# Designing a minibinder against a bacterial thioesterase

The target was a bacterial thioesterase.

Target sequence: MNLFIRLIAILIGSFFRPPLKPLDASVLTLRVWPTDLDINAHMNNGRFLTVMDLGRLDLIARTPLGRTVVRFRWQPIVASALIRYFRPLNPFQKYRLKSRVVGWDEKWFFVEQRFERGGELIAIGLVKGLFRGRNGNVPIADVLKAVGVTHPSPDLPPAVQRWREAEGSLEKTRRGESS

Starting minibinder: MTKEEMIKRMQDAAPFLSQLAENAMEDAEEASKSDDDDDDDEKRKKYLTLAGLLTIATAIIKIAAKILENQ

Structure prediction before any mutation:
């Protein structure tokens, strides 16, 4: 319930904040609420992943992609996520969530999401995802067209490229184990 | 931001939020058709809640835009 309220607030706010270019970072200022805490009174590790959805919503809503997603009922799908924690977040602390698309391949978009407070890096997340429509996965080209991108993918940052390779190895292991 | 810009942003937001509310209602109906287990019932309740909140948000934005237009 609380997350729906945050989600709707971000969605409404997107109409009053500047549009984003396709590779611009979304920056959200958020606060740690009691419902975000674990038993150690720090922001729950799993809640970071849930809050990351808000950053990706802001990216979608503030580009032309938002209208296309709603019109054609494209569902954003997260296939995999990685998060590295550096420091905890304490009750009622404000932090910034910076989210940006760092590139894509033939199937997947890659999004980097950074949690920051007072110049310190709190956590870094990587997300691999796509959109699913009524007729299956939406091709990368259709998403790029909807957002107005005509250039090729930027080079993926080295950490993202290594993570992408690890994901490919996991897929091969799954197929090998099935046979 | 000027008054005229604010009104335009509200007018742009209202139909977008209304369409999202309609989409959520349709998702709730689809969950109802297959409510053979608790996961489908919880899914329906979440979509109905989202649809209700989006409907309220749409009404608020429309009223706010109307008030500003009349100043």

All structures and all gains or losses in binding described here were predicted by computation, and none was checked by measurement.

## The helical surface from target F4 to F16

The first mutant, Q19E/T49E, left predicted binding essentially unchanged and was not kept. In binder helix 1, E19 lay against target V70 as the glutamine had. In helix 2, E49 still touched target F4 but exchanged the threonine's contact with target M1 for a hydrogen bond to target N2, without net benefit to the pair.

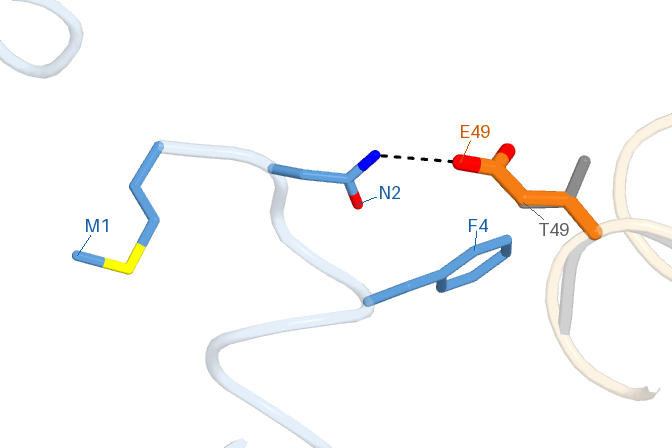
T49E beside target M1, N2 and F4, with the old side chain in gray, the new one in orange and target residues in blue. These views use one predicted model apiece and draw its polar contacts as dashes; only those that persist from model to model count as bonds in the text.

M10L gave a predicted gain and became the running best. Both side chains rested on target F16 from helix 1, but the branched, less flexible leucine may have fitted the ring better. In helix 2, binder L50 now reached target F4 and binder I61 reached target I12, although binder L53 left target I8.

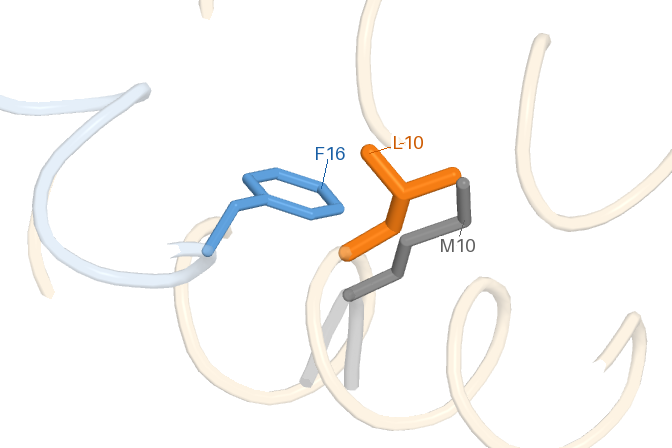
M10L beside target F16.

With I67R, predicted binding stayed level, and the running best stood. Neither residue at this helix 2 position made lasting contact with the target, which probably explains why a charge was tolerated.

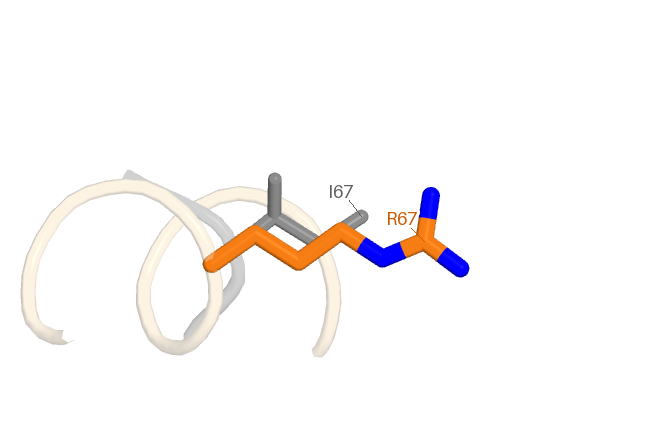
I67R, with no target residue near enough to be drawn.

A13L/E26D produced a large predicted loss and was dropped. Binder A13 had sat against target F15, and the leucine also reached target I12, while binder L17 and I61 lost I12 and binder L20 lost target L11. The shorter D26 kept the salt bridge to target R73 but no longer lay along it. Crowding by the leucine is plausible, though neither mutation was tested alone.

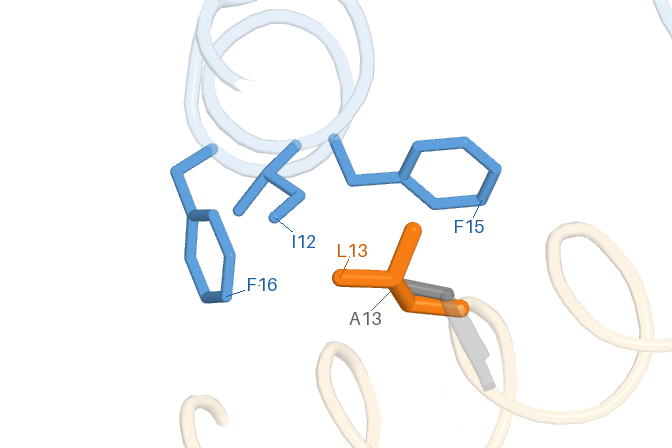
A13L among target I12, F15 and F16.

Y47H/L53T was set aside after a large predicted loss. Binder position 47 had no persistent target contact as either residue. Binder L53 had covered target F4, whereas the threonine touched target I8 instead, and binder F16 and L20 lost target L11. A small polar residue may shield this hydrophobic surface poorly, but an indirect effect of Y47H cannot be excluded.

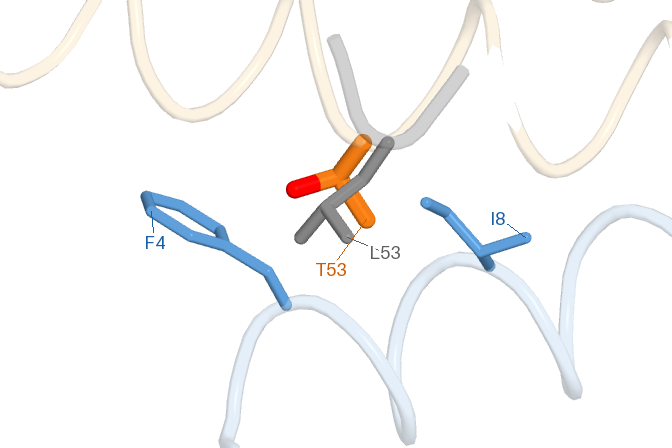
L53T beside target F4 and I8.

## The loop at target R73

E26F made no appreciable difference to predicted binding and was not adopted. The helix 1 glutamate had both lain along target R73 and formed a salt bridge with it. Phenylalanine kept only the side-by-side contact, and the bridge from binder E30 to R73 also disappeared. An aromatic ring can lie favorably against arginine, which may have compensated.

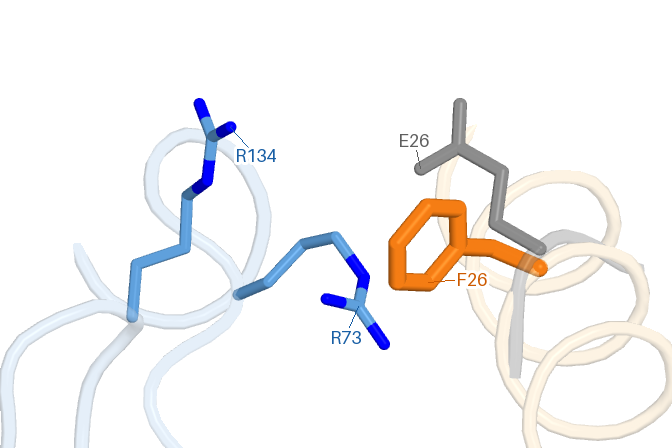
E26F near target R73 and R134.

For L10E/E26I the predicted loss was large, and the mutant was discarded. Binder E10 still touched target F16, and I26 touched target R73 without a salt bridge. Binder D12, L50 and I61 lost target F15, F4 and I12, respectively. Since the bridge had been dispensable in E26F, a carboxylate against the F16 ring is a likely culprit, although isoleucine need not behave like phenylalanine.

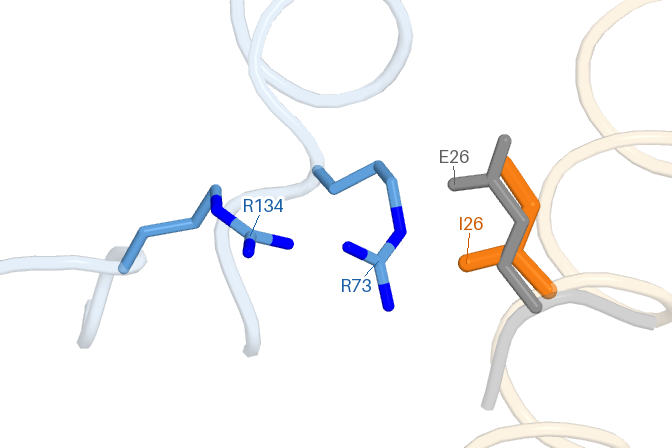
E26I near target R73 and R134.

## Target F15, F16 and the N-terminus

M1G/I61Y brought a large predicted loss and was not retained. Binder M1, ahead of helix 1, had touched target F16, and binder I61 had touched target I12. The mutant could not be placed reliably on the target, so its contacts offer no explanation. Removing the methionine side chain or introducing a bulky ring could each have contributed.

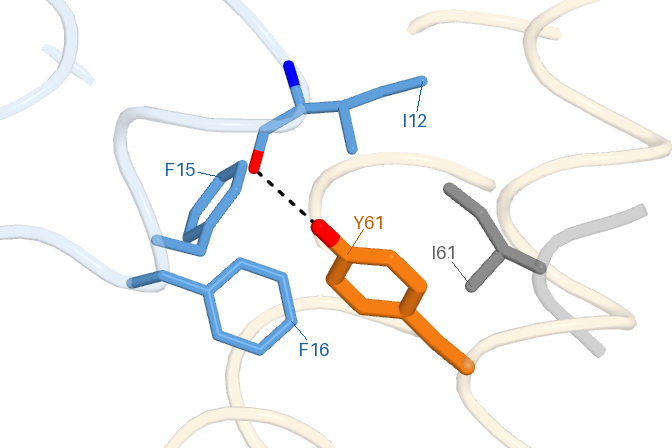
I61Y near target I12, F15 and F16.

A large predicted loss followed from R9N, leaving the running best in place. From helix 1, the arginine had lain against target F16 and donated a hydrogen bond to the backbone of target F15. Asparagine only grazed target F15, R17 and P19. The binder shifted, with its M1 meeting target R17 and P18 and its F16 and L17 leaving target L11 and I12. The long arginine thus appeared to anchor this end of the interface.

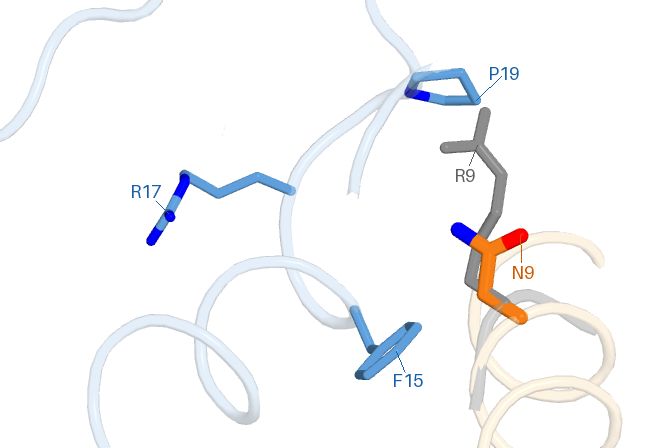
R9N near target F15, R17 and P19, with the old binder superimposed on the new pose.

K46S/T49E yielded a predicted gain and replaced the running best. In helix 2, binder S46 settled against target F4, which the lysine had only brushed, and E49 kept its F4 contact while hydrogen bonding to target N2. Binder F16 and L20 lost target L11. T49E had given no advantage alongside Q19E, so the serine may have mattered, but the partner mutation and background both differed.

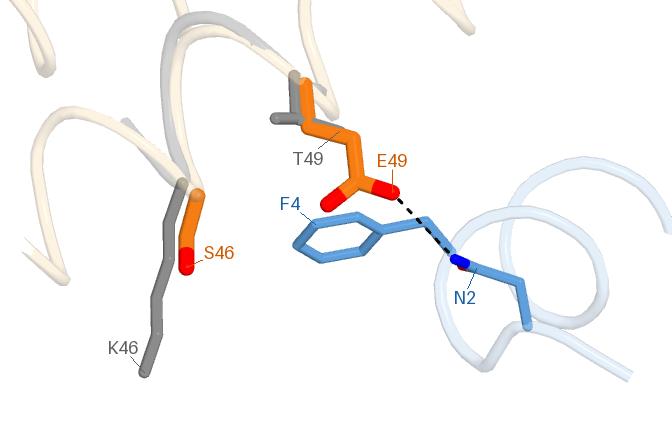
T49E and K46S beside target N2 and F4.

L10A/E26Y led to a predicted loss and was not carried forward. Alanine scarcely reached target F16, which binder L10 had covered. Y26 lay against target R73, but the salt bridges from binder positions 26 and 30 vanished. Because E26F had done the same without penalty, the shortened side chain at position 10 is the likelier cause.

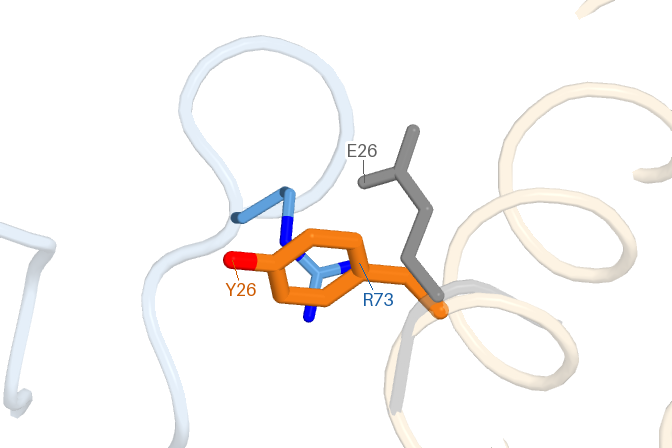
E26Y beside target R73.

Predicted binding held steady with D12A/I61L, which was not kept. Binder A12 touched target F15 as the aspartate had, and binder L61 took over the isoleucine's contact with target I12. These contacts apparently required neither the charge nor the particular branching.

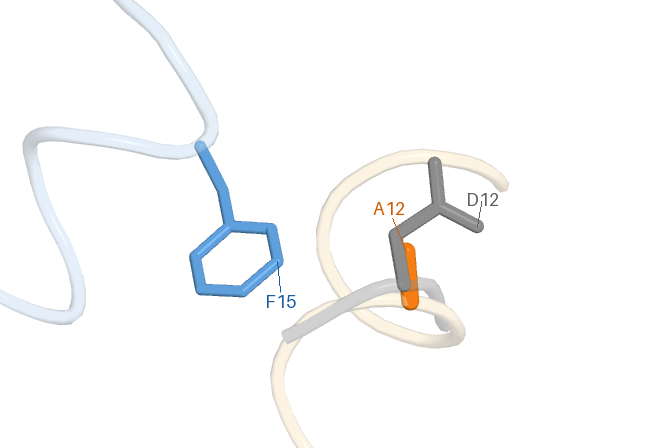
D12A beside target F15.

## From the target V70 rim to F4, I8 and F15

The mutant L20V/D27V showed a predicted loss and was dropped. Binder V20 preserved the leucine's contact with target V70. Further along helix 1, D27 had formed a salt bridge with target R73 and a hydrogen bond with target Q75, whereas valine merely skimmed both. Losing these polar bonds probably contributed, despite a new bridge from binder E26 to target R134.

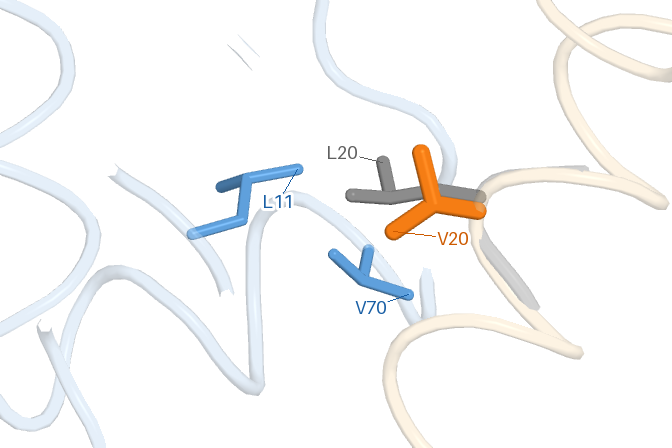
L20V near target L11 and V70.

M6I/L50F registered a predicted gain and became the running best. Binder position 6 made only marginal contact with target F16 before and after. In helix 2, L50 had touched target F4, while the larger phenylalanine spanned both F4 and target I8. Binder E26 also bridged to target R134, and binder L20 left target V70. Broader hydrophobic coverage is a reasonable explanation, although L50F was not isolated.

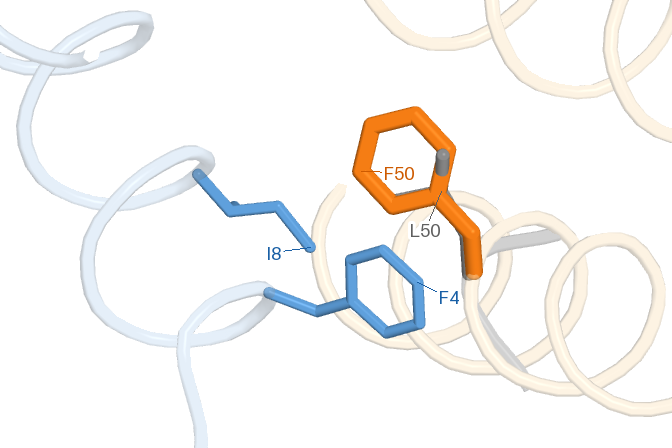
L50F beside target F4 and I8.

D12A/N23S resulted in a predicted loss and was not adopted. Binder A12 again maintained contact with target F15. Binder N23 had hydrogen bonded to the backbone of target V70 and lain against target R73, but serine lost the bond and hardly reached R73. As D12A had been tolerated alongside I61L, the serine was probably too short.

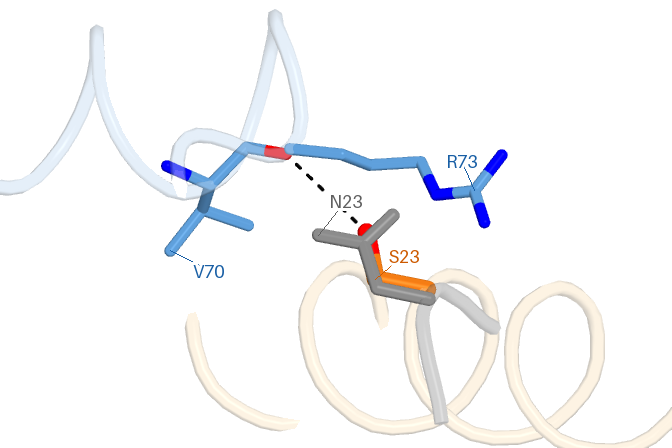
N23S near target V70 and R73.

With R9Q/D27L came a large predicted loss, and the running best remained. Binder Q9 touched target F15 and F16 but lacked the arginine's backbone hydrogen bond. Binder L27 made no sustained contact, giving up the aspartate's bonds to target R73 and Q75. Both mutations echoed earlier losses, but their shares could not be separated.

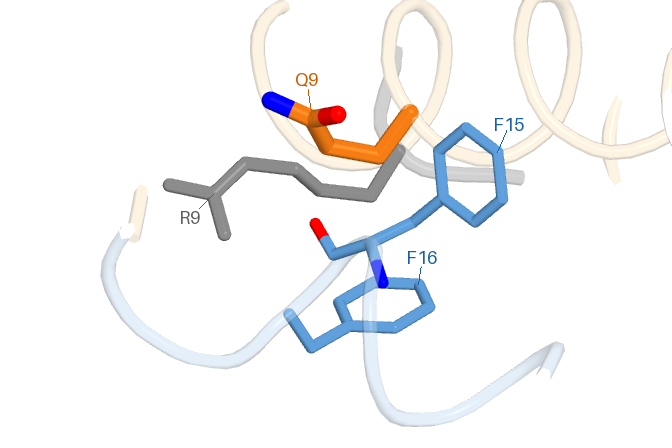
R9Q beside target F15 and F16.

## The interface as a whole

The best design carried M6I/M10L/K46S/T49E/L50F. It showed a large predicted gain over the start, and its interface was modelled with confidence.

Final minibinder: MTKEEIIKRLQDAAPFLSQLAENAMEDAEEASKSDDDDDDDEKRKSYLEFAGLLTIATAIIKIAAKILENQ

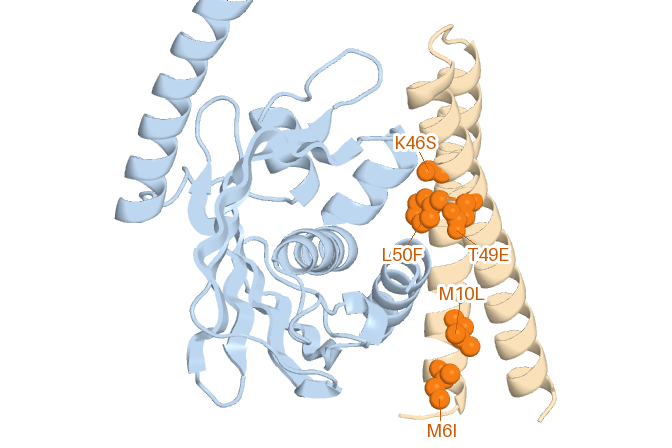
The final complex, with the target in pale blue, the binder in pale orange and side chains that differ from the start as orange spheres.

The predictions favored hydrophobic coverage of the target's helical surface. Binder L10 suited target F16, and binder F50, L53 and L54 covered target F4 and I8. Binder A13, F16 and L17 lay against target F15, V70, L11 and I12, though the last two of these binder positions were never varied. Beside target N2 and F4, serine at binder position 46 with glutamate at 49 was favored.

Polar side chains with the right reach appeared to secure the edges: binder R9 for the backbone of target F15, binder N23 for the backbone of target V70, and binder D27 for target R73 and Q75. Binder position 26 accepted glutamate or phenylalanine, and positions 12 and 67 seemed permissive.

The clearest change to avoid was shortening binder R9. On the evidence of paired mutations, the predictions also disfavored alanine or an acid at binder position 10, bulk at 13, serine at 23, hydrophobic residues at 27, threonine at 53, and glycine at 1 combined with tyrosine at 61.